Changing a nanobody against a DUF6881 protein, step by step

The target is a DUF6881 domain-containing protein from Pseudomonadota: MEYIDVEWLHQDSNEPVRLVSELDHRRYEIRKLEFFSGGKVGFASQDRNSPGTELGNAEVPSLTEINESLEFNGISISSQTFEILWAAHAVPAA

The starting binder is a nanobody of 114 residues: QVQLVESGGGLVQAGGSLRLSCAASGSIISNKRVGWYRQAPGKQRELVAAITSTGSTNYADSVKGRFTLSRDNAKNTVYLQMNSLKPEDTAVYYCNVEPFWAYWGQGTQVTVSS

Folding the sequences together gives this model.
């Protein structure tokens, strides 16, 4: 598993400003958090999603390729860091 | 699960026109930045046109004045009107919902003959 944290620099309040993803060995998203400028956080997994947040349908490129664009600033993070963020924001309904 | 479906591609003579459509399941297009990309054989995929959630548009220099991107929120669809087509516009055209790696359609072939 690989874990990435990508800042997205833009002026659109309808798009997330930060995406935190868990990637499988093929680099497909299996869990994701989307952070919005107003403080809203969306989540997605294989079996549950908050409204408006979905797992991507494509292979996520390397951080080197992502960071070639001035719009993005991505880093690798640990599984521990991801799990802390996931527990804080992907709250089960029950 | 998000599905994006491109249509409207085909074979056309140079100077001709085509209109591509990108339709999505749900409302994902109406609230998101949508881009059209193209990829010719042996080349990297390149951005052609993008539209923001507020309707602002941006075009690659190679297509400015010839291509027009529009959105129909009621139909959850984005259109790419391509006029004055040239052989160098030949490619598979993909729609994408940002960020560029997240959601892609399967592509539609555009072939412009001389």
């Amino acid at each position: 598993m690989e874990y990435i944290d990508v800042e997205w620099l833009h002026q659109d309040s309808n798009e997330p400003v930060r995406l935190v993803s868990e990637l499988d060995h093929r680099r497909y998203e299996i869990r994701k958090l989307e952070f919005f400028s107003g403080g809203k956080v969306g989540f997605a997994s294989q079996d549950r999603n908050s409204p408006g947040t979905e797992l991507g349908n494509a292979e996520v490129p390397s951080l080197t390729e992502i960071n070639e664009s001035l719009e993005f600033n991505g880093i690798s993070i640990s599984s521990q860091t991801f799990e802390i963020l996931w527990a804080a924001h992907a709250v089960p309904a029950a | 699960q998000v599905q994006l479906v491109e249509s409207g591609g085909g074979l056309v003579q140079a100077g001709g026109s085509l209109r591509l459509s990108c339709a999505a399941s749900g409302s994902i297009i109406s609230n998101k930045r949508v881009g059209w990309y193209r990829q010719a054989p042996g080349k990297q995929r390149e951005l052609v046109a993008a539209i923001t959630s507020t309707g602002s548009t941006n075009y690659a220099d190679s297509v400015k004045g010839r291509f027009t991107l529009s959105r129909d929120n009621a139909k959850n669809t984005v259109y790419l009107q391509m006029n004055s087509l040239k052989p160098e516009d030949t490619a598979v055209y993909y729609c994408n919902v940002e960020p560029f790696w997240a959601y892609w359609g399967q592509g539609t072939q555009v072939t412009v003959s001389s």

Numbering runs sequentially along each chain, not by an antibody scheme. All the structures here are computed, and so is the direction of each change in binding, with nothing confirmed by measurement.

The site has a hydrophobic patch made of the target's strand residues Trp8, Leu19 and Phe72, loop residues Val60 and Pro61, and helix residue Ile66. The nanobody covers it with CDR3, its third binding loop, which also follows the target loop from Glu54 to Asn57. CDR1 and CDR2 face an acidic, polar stretch containing the target's Asp12, Asn14 and Glu15. Every change below is made in the nanobody, on the best design so far.

What does Trp101Tyr do in CDR3? It is predicted to bind worse. The tryptophan lies against the target's Val60, Pro61, Ile66 and Phe72, while the tyrosine variant has no reliable binding pose. Tyrosine is still aromatic, but its smaller ring and polar hydroxyl may be a poor match for this broad, greasy surface.

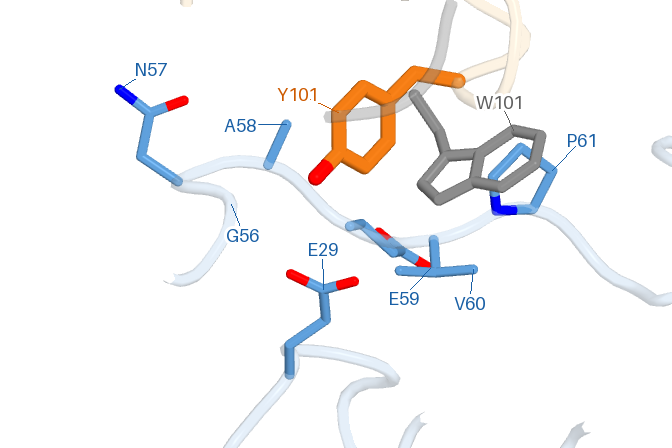
Trp101Tyr near the target's Glu59, Val60 and Pro61, with the old side chain gray, the new one orange and target residues blue. Throughout, dashed lines are the polar contacts of just the one model drawn; the text counts only contacts that most of the models share.

How does Arg33Asn in CDR1 fare together with Pro99Phe in CDR3? The pair ranks lower. Arg33 forms a salt bridge with the target's Glu71 and a backbone hydrogen bond to Glu15, while Pro99 nestles against Trp8, Leu19 and Phe72. The variant cannot be placed with confidence. Lost charge or added bulk could be responsible, and this step cannot separate them.

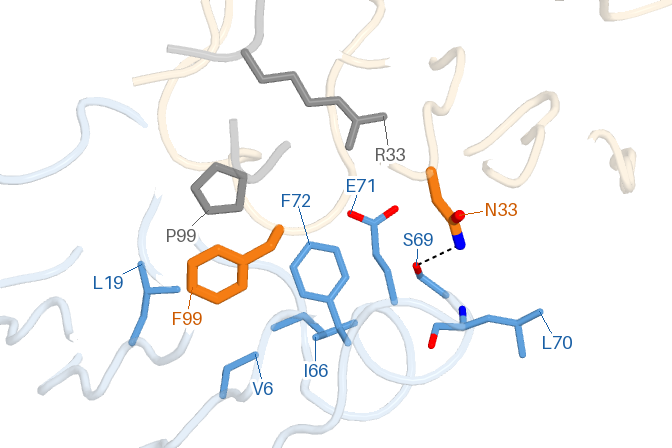
Arg33Asn and Pro99Phe, with the target's Leu19, Glu71 and Phe72.

And Arg33Asn with Ser53Arg in CDR2? This design is less likely to bind, by the model. Ser53 hydrogen-bonds to the target's Asp12 and Asn14, and with both changes the docking becomes uncertain. Arginine might complement the acidic surface, but it is much longer than serine. Either change could be the trouble.

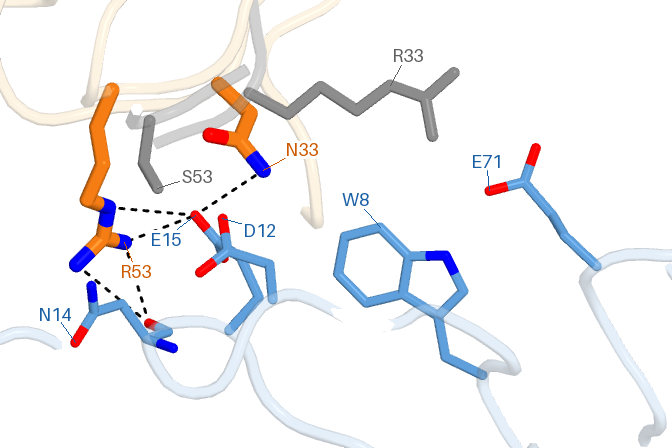
Arg33Asn and Ser53Arg, with the target's Asp12, Asn14, Glu15 and Glu71.

What comes of combining Lys32His in CDR1 with Pro99Ile? The modelled interface deteriorates. The nanobody's Lys32 starts in a salt bridge with the target's Glu15, and histidine is shorter and usually uncharged. Isoleucine keeps position 99 hydrophobic but gives up proline's rigid ring. No dependable pose emerges to show which matters more.

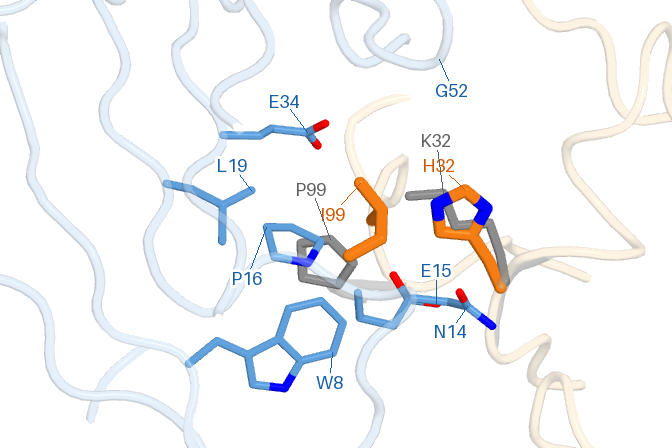
Lys32His and Pro99Ile laid onto the earlier design's pose, with the target's Trp8, Glu15, Leu19 and Glu34.

What about Tyr103Lys, further along CDR3? It is predicted to be deleterious. Tyr103 rests along the target's Glu54, Leu55 and Gly56, and hydrogen-bonds to the Glu54 backbone and the target's own Lys32. The variant's placement is unresolved, but a flexible lysine probably cannot replace a flat ring that both covers the loop and bonds to it.

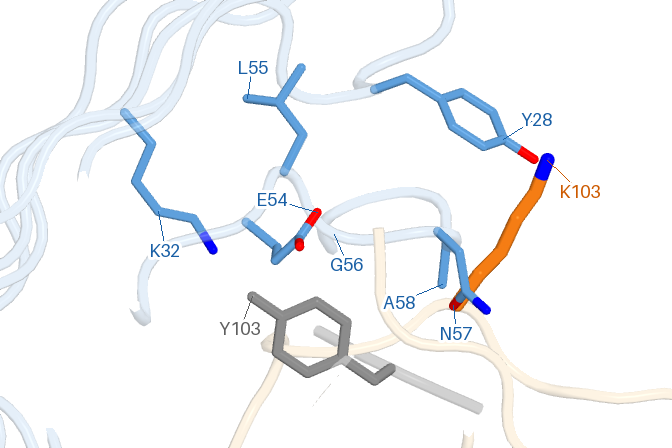
Tyr103Lys laid onto the earlier design's pose, with the target's Lys32, Glu54, Leu55 and Gly56.

How does the model take Ala102Ser, next door? It ranks the variant lower. Ala102 meets the target's Asn57 through a hydrogen bond between the two backbones, which serine could also make in principle. Even so, the variant has no trustworthy pose, and the contacts do not say why.

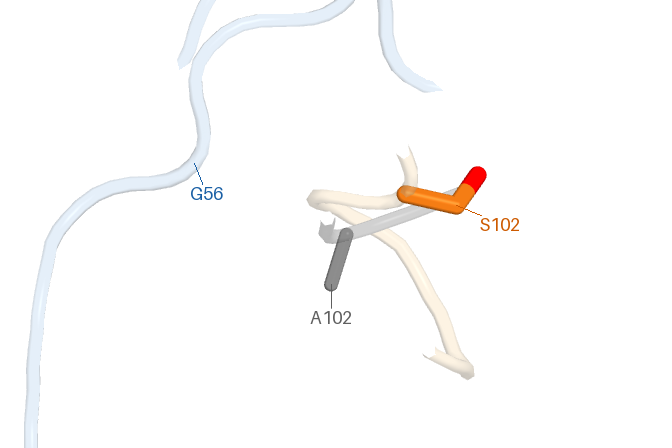
Ala102Ser beside the target's Gly56.

Back at position 101, what is the effect of Trp101Leu? Predicted binding is worse. Leucine keeps the hydrophobic character, yet the model no longer settles on a complex. Taken with the tyrosine result, this suggests that spanning the target's Val60, Pro61, Ile66 and Phe72 takes something as wide as tryptophan's double ring.

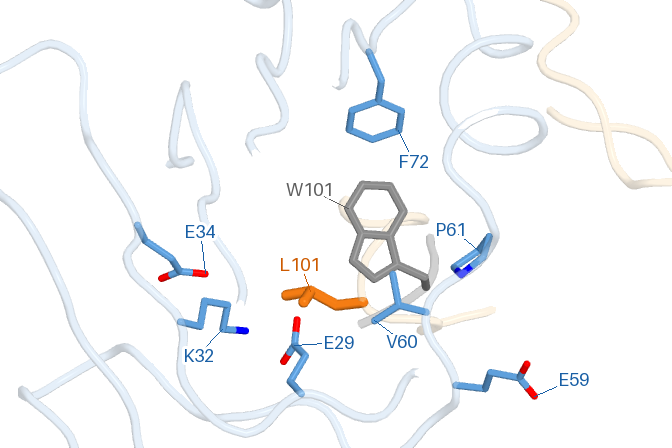
Trp101Leu, with the target's Val60, Pro61 and Phe72.

What happens with Pro99Gly alone? The design is less likely to bind, by the model, and its pose is uncertain. Glycine removes the ring that touches the target's Trp8, Leu19 and Phe72, and it frees a backbone that proline restrains. Both the hydrophobic contact and the shape of CDR3 may suffer.

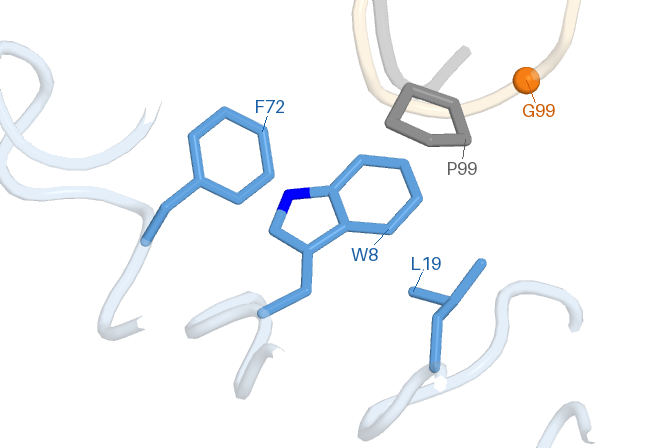
Pro99Gly, with the target's Trp8, Leu19 and Phe72.

Where does the pairing of Pro99Glu and Tyr103Ala land? It ranks lower. Glutamate brings a charge to the position facing the target's Trp8, Leu19 and Phe72, and alanine strips away the ring lying along Glu54 to Gly56. Either could plausibly account for the lack of a convincing complex.

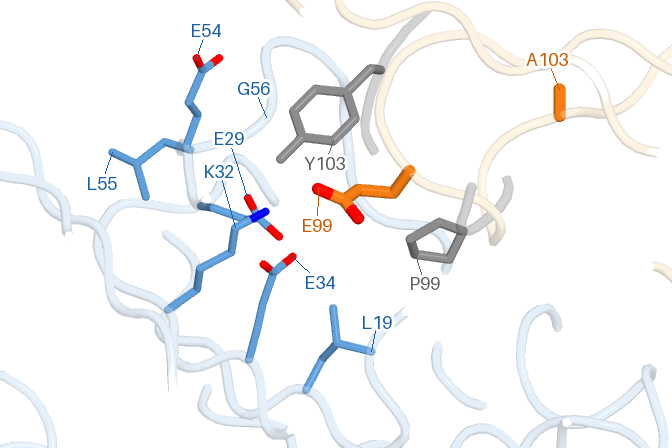
Pro99Glu and Tyr103Ala, with the target's Leu19, Glu54, Leu55 and Gly56.

How do two arginines, Lys32Arg and Glu98Arg, play out? Together they are predicted to bind worse. In the starting design, the nanobody's Lys32 pairs with the target's Glu15, and Glu98 in CDR3 leans on Trp8. The first change keeps a charge and the second reverses one. With no firm pose, their effects cannot be told apart.

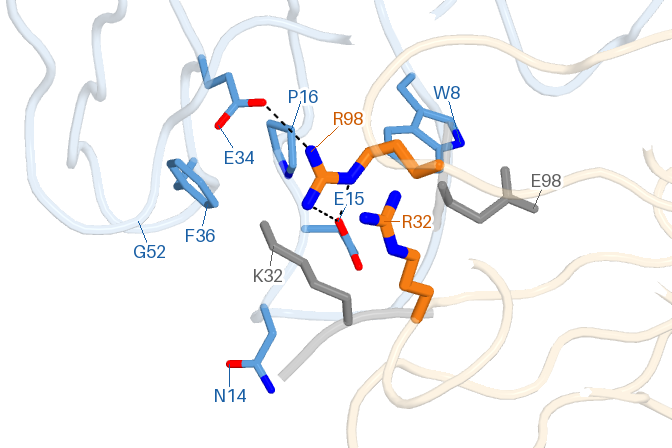
Lys32Arg and Glu98Arg, with the target's Trp8, Glu15 and Glu34.

What does the model make of Trp101Glu? The change is predicted to be deleterious, and the nanobody is left without a well-defined position. Glutamate offers little nonpolar surface to the target's Val60, Pro61, Ile66 and Phe72, and burying its charge there would likely be costly.

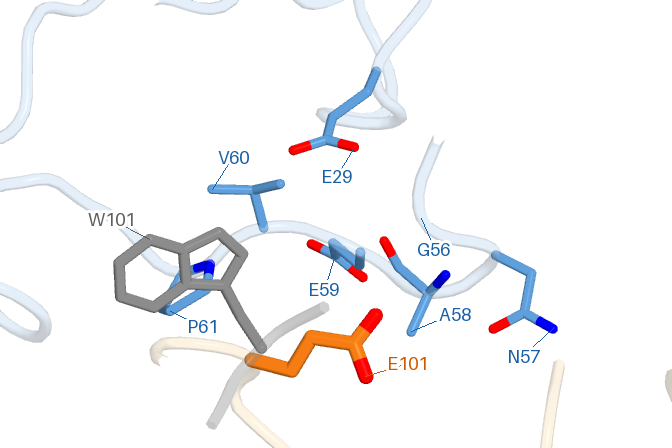
Trp101Glu near the target's Glu59, Val60 and Pro61.

What follows from Arg33Lys with Ser53Thr? The modelled interface improves, and this becomes the best design so far. Lys33 keeps the backbone hydrogen bond to the target's Glu15 but lacks arginine's salt bridge to Glu71. Thr53 still hydrogen-bonds to Asn14, though no longer to Asp12. Contacts are lost at both positions, so they do not explain the gain, and neither change can take the credit from this step alone.

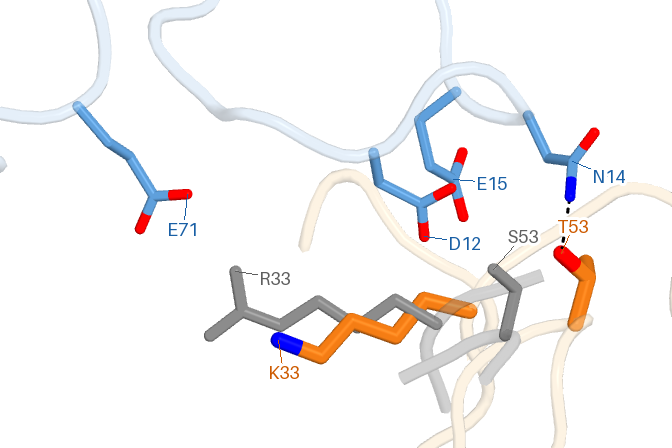
Arg33Lys and Ser53Thr, with the target's Asp12, Asn14, Glu15 and Glu71.

With Thr53 in place, what does the reversal Lys33Arg do? It ranks far lower, and confidence in the pose disappears. This isolates position 33: alongside Thr53, the model strongly prefers lysine. Its contact with the target's Glu15 uses the backbone, which arginine shares, so the reason is unclear. Whether the threonine also helps remains open.

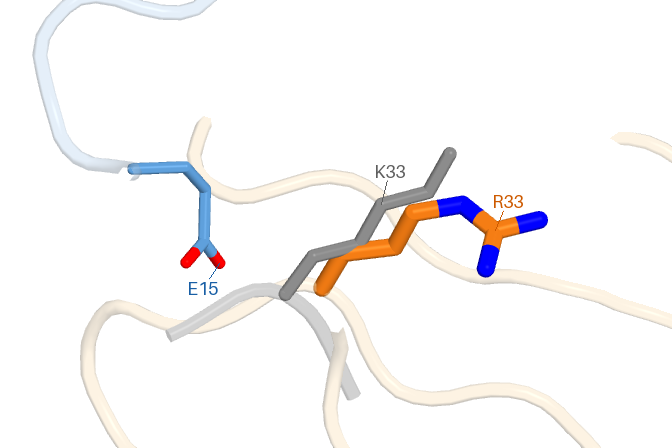
Lys33Arg beside the target's Glu15.

How does Lys32Tyr compare? It is much less likely to bind, by the model. In the best design so far, the nanobody's Lys32 forms a salt bridge with the target's Glu34. Neutral tyrosine cannot make that ion pair, and the variant has no credible docking. The acidic surroundings appear to call for a positive charge.

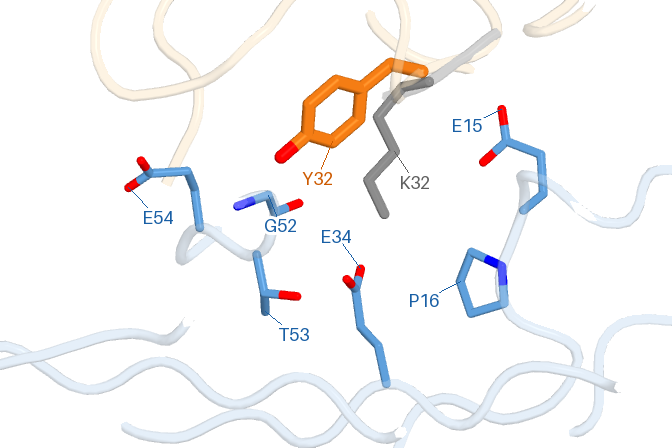
Lys32Tyr laid onto the earlier design's pose, with the target's Glu15, Glu34 and Gly52.

What does Pro99Gly do now that Lys33 and Thr53 are present? It is predicted to bind far worse. Proline still sits against the target's Trp8, Leu19 and Phe72, and removing it again leaves the complex unresolved. The same direction in two backgrounds supports a need for this compact, rigid residue.

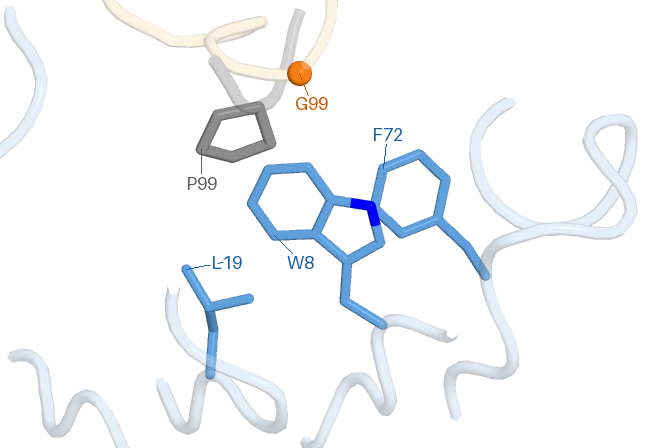
Pro99Gly, with the target's Trp8, Leu19 and Phe72.

And Tyr103Arg? The modelled interface deteriorates sharply, with no secure pose. Arginine can donate hydrogen bonds, but it lacks the aromatic ring that covers the target's Glu54 to Gly56. Like lysine earlier, it may also be repelled by the target's Lys32, a hydrogen-bond partner of the tyrosine.

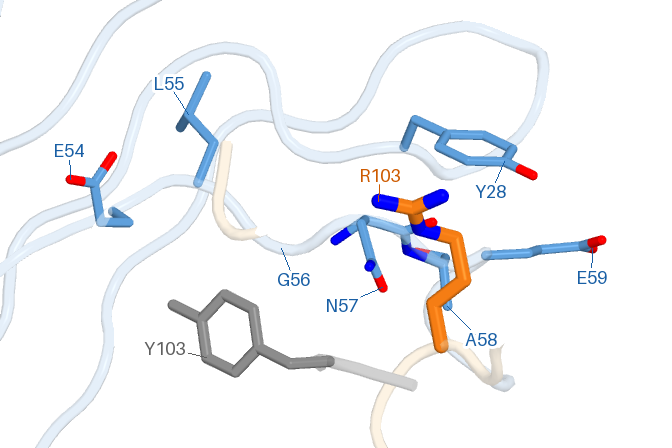
Tyr103Arg laid onto the earlier design's pose, with the target's Glu54, Leu55 and Gly56.

What is the result of Glu98Ser? It is predicted to be beneficial and joins Lys33 and Thr53 in the best design so far. Serine keeps the contact with the target's Trp8 and adds a hydrogen bond to Glu15. A small, neutral hydroxyl probably suits this spot because it can bond to an acid that glutamate would repel.

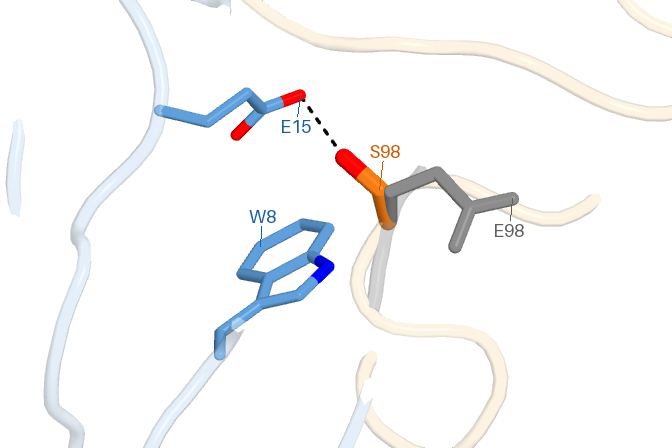
Glu98Ser, with the target's Trp8 and Glu15.

How does Ala102Ser fare in this newer background? It ranks lower, so alanine stays. This time the variant has a defined pose, and the backbone hydrogen bond to the target's Asn57 survives. The hydroxyl gains no partner on the target, but nothing in the contacts clearly accounts for the decline.

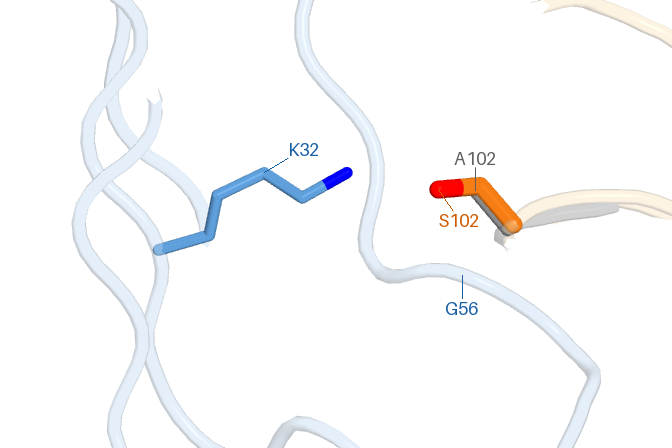
Ala102Ser, with the target's Lys32 and Gly56.

What about Lys32Arg by itself? It is predicted to bind better and is kept. By now the nanobody's Lys32 forms salt bridges with both Glu15 and Glu34 of the target. Arginine holds the Glu34 bridge, rests against Glu15 and adds a hydrogen bond to the Gly52 backbone, probably because its broad charged tip can serve several partners. That casts suspicion on Glu98Arg in the earlier pairing, although the background also differed.

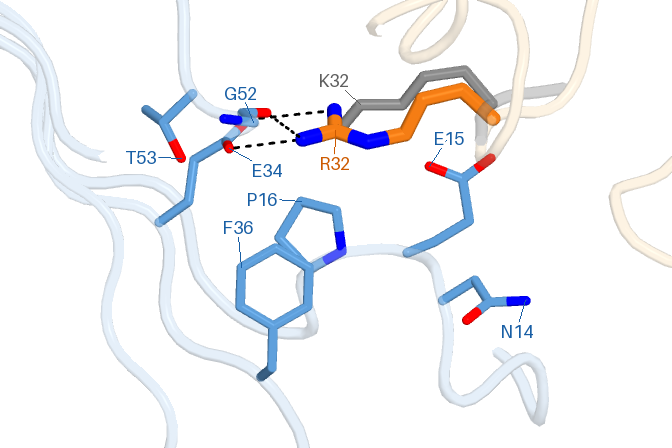
Lys32Arg, with the target's Glu15, Glu34 and Gly52.

The best design overall carries Lys32Arg, Arg33Lys, Ser53Thr and Glu98Ser. It ranks far higher than the start, and its interface is predicted with confidence. Its sequence is: QVQLVESGGGLVQAGGSLRLSCAASGSIISNRKVGWYRQAPGKQRELVAAITTTGSTNYADSVKGRFTLSRDNAKNTVYLQMNSLKPEDTAVYYCNVSPFWAYWGQGTQVTVSS

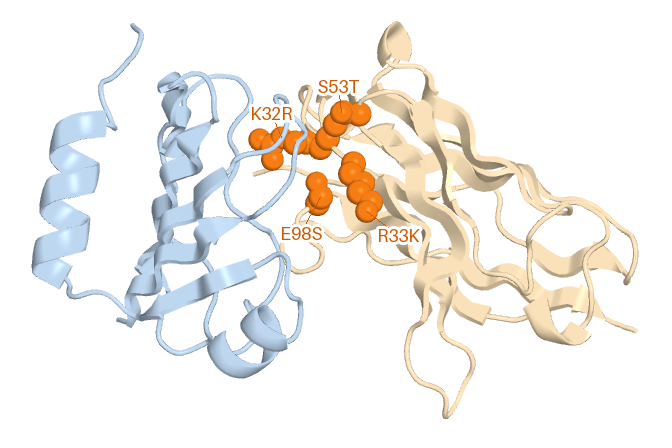
The whole final complex, with the target pale blue, the nanobody pale orange and the side chains that differ from the start as orange spheres.

For this target, the predictions favor keeping the core of CDR3 intact. That means rigid Pro99 against the target's Trp8, Leu19 and Phe72, broad Trp101 across Val60, Pro61, Ile66 and Phe72, and aromatic Tyr103 along Glu54 to Gly56. Between them, position 102 does better as alanine than serine, with its backbone bonded to the target's Asn57. The nanobody's Val2, Phe100 and Trp104 also touch the target, but they were never varied.

On the acidic side, the predictions favor a positive charge at nanobody position 32, with arginine ahead of lysine, to meet the target's Glu34 and Gly52 backbone. Position 98 prefers a small, neutral hydrogen-bond donor facing Glu15. Position 33 prefers lysine to arginine when paired with Thr53, which in the final model hydrogen-bonds to the target's Asp12 and also touches Asn14 and Glu15.

The choices to avoid, by the model, are smaller or charged residues at 101, glycine at 99, positive charge at 103 and tyrosine at 32. An acidic target is no reason to add arginine everywhere, since the same residue is favored at 32 and strongly disfavored at 33 in the Thr53 background.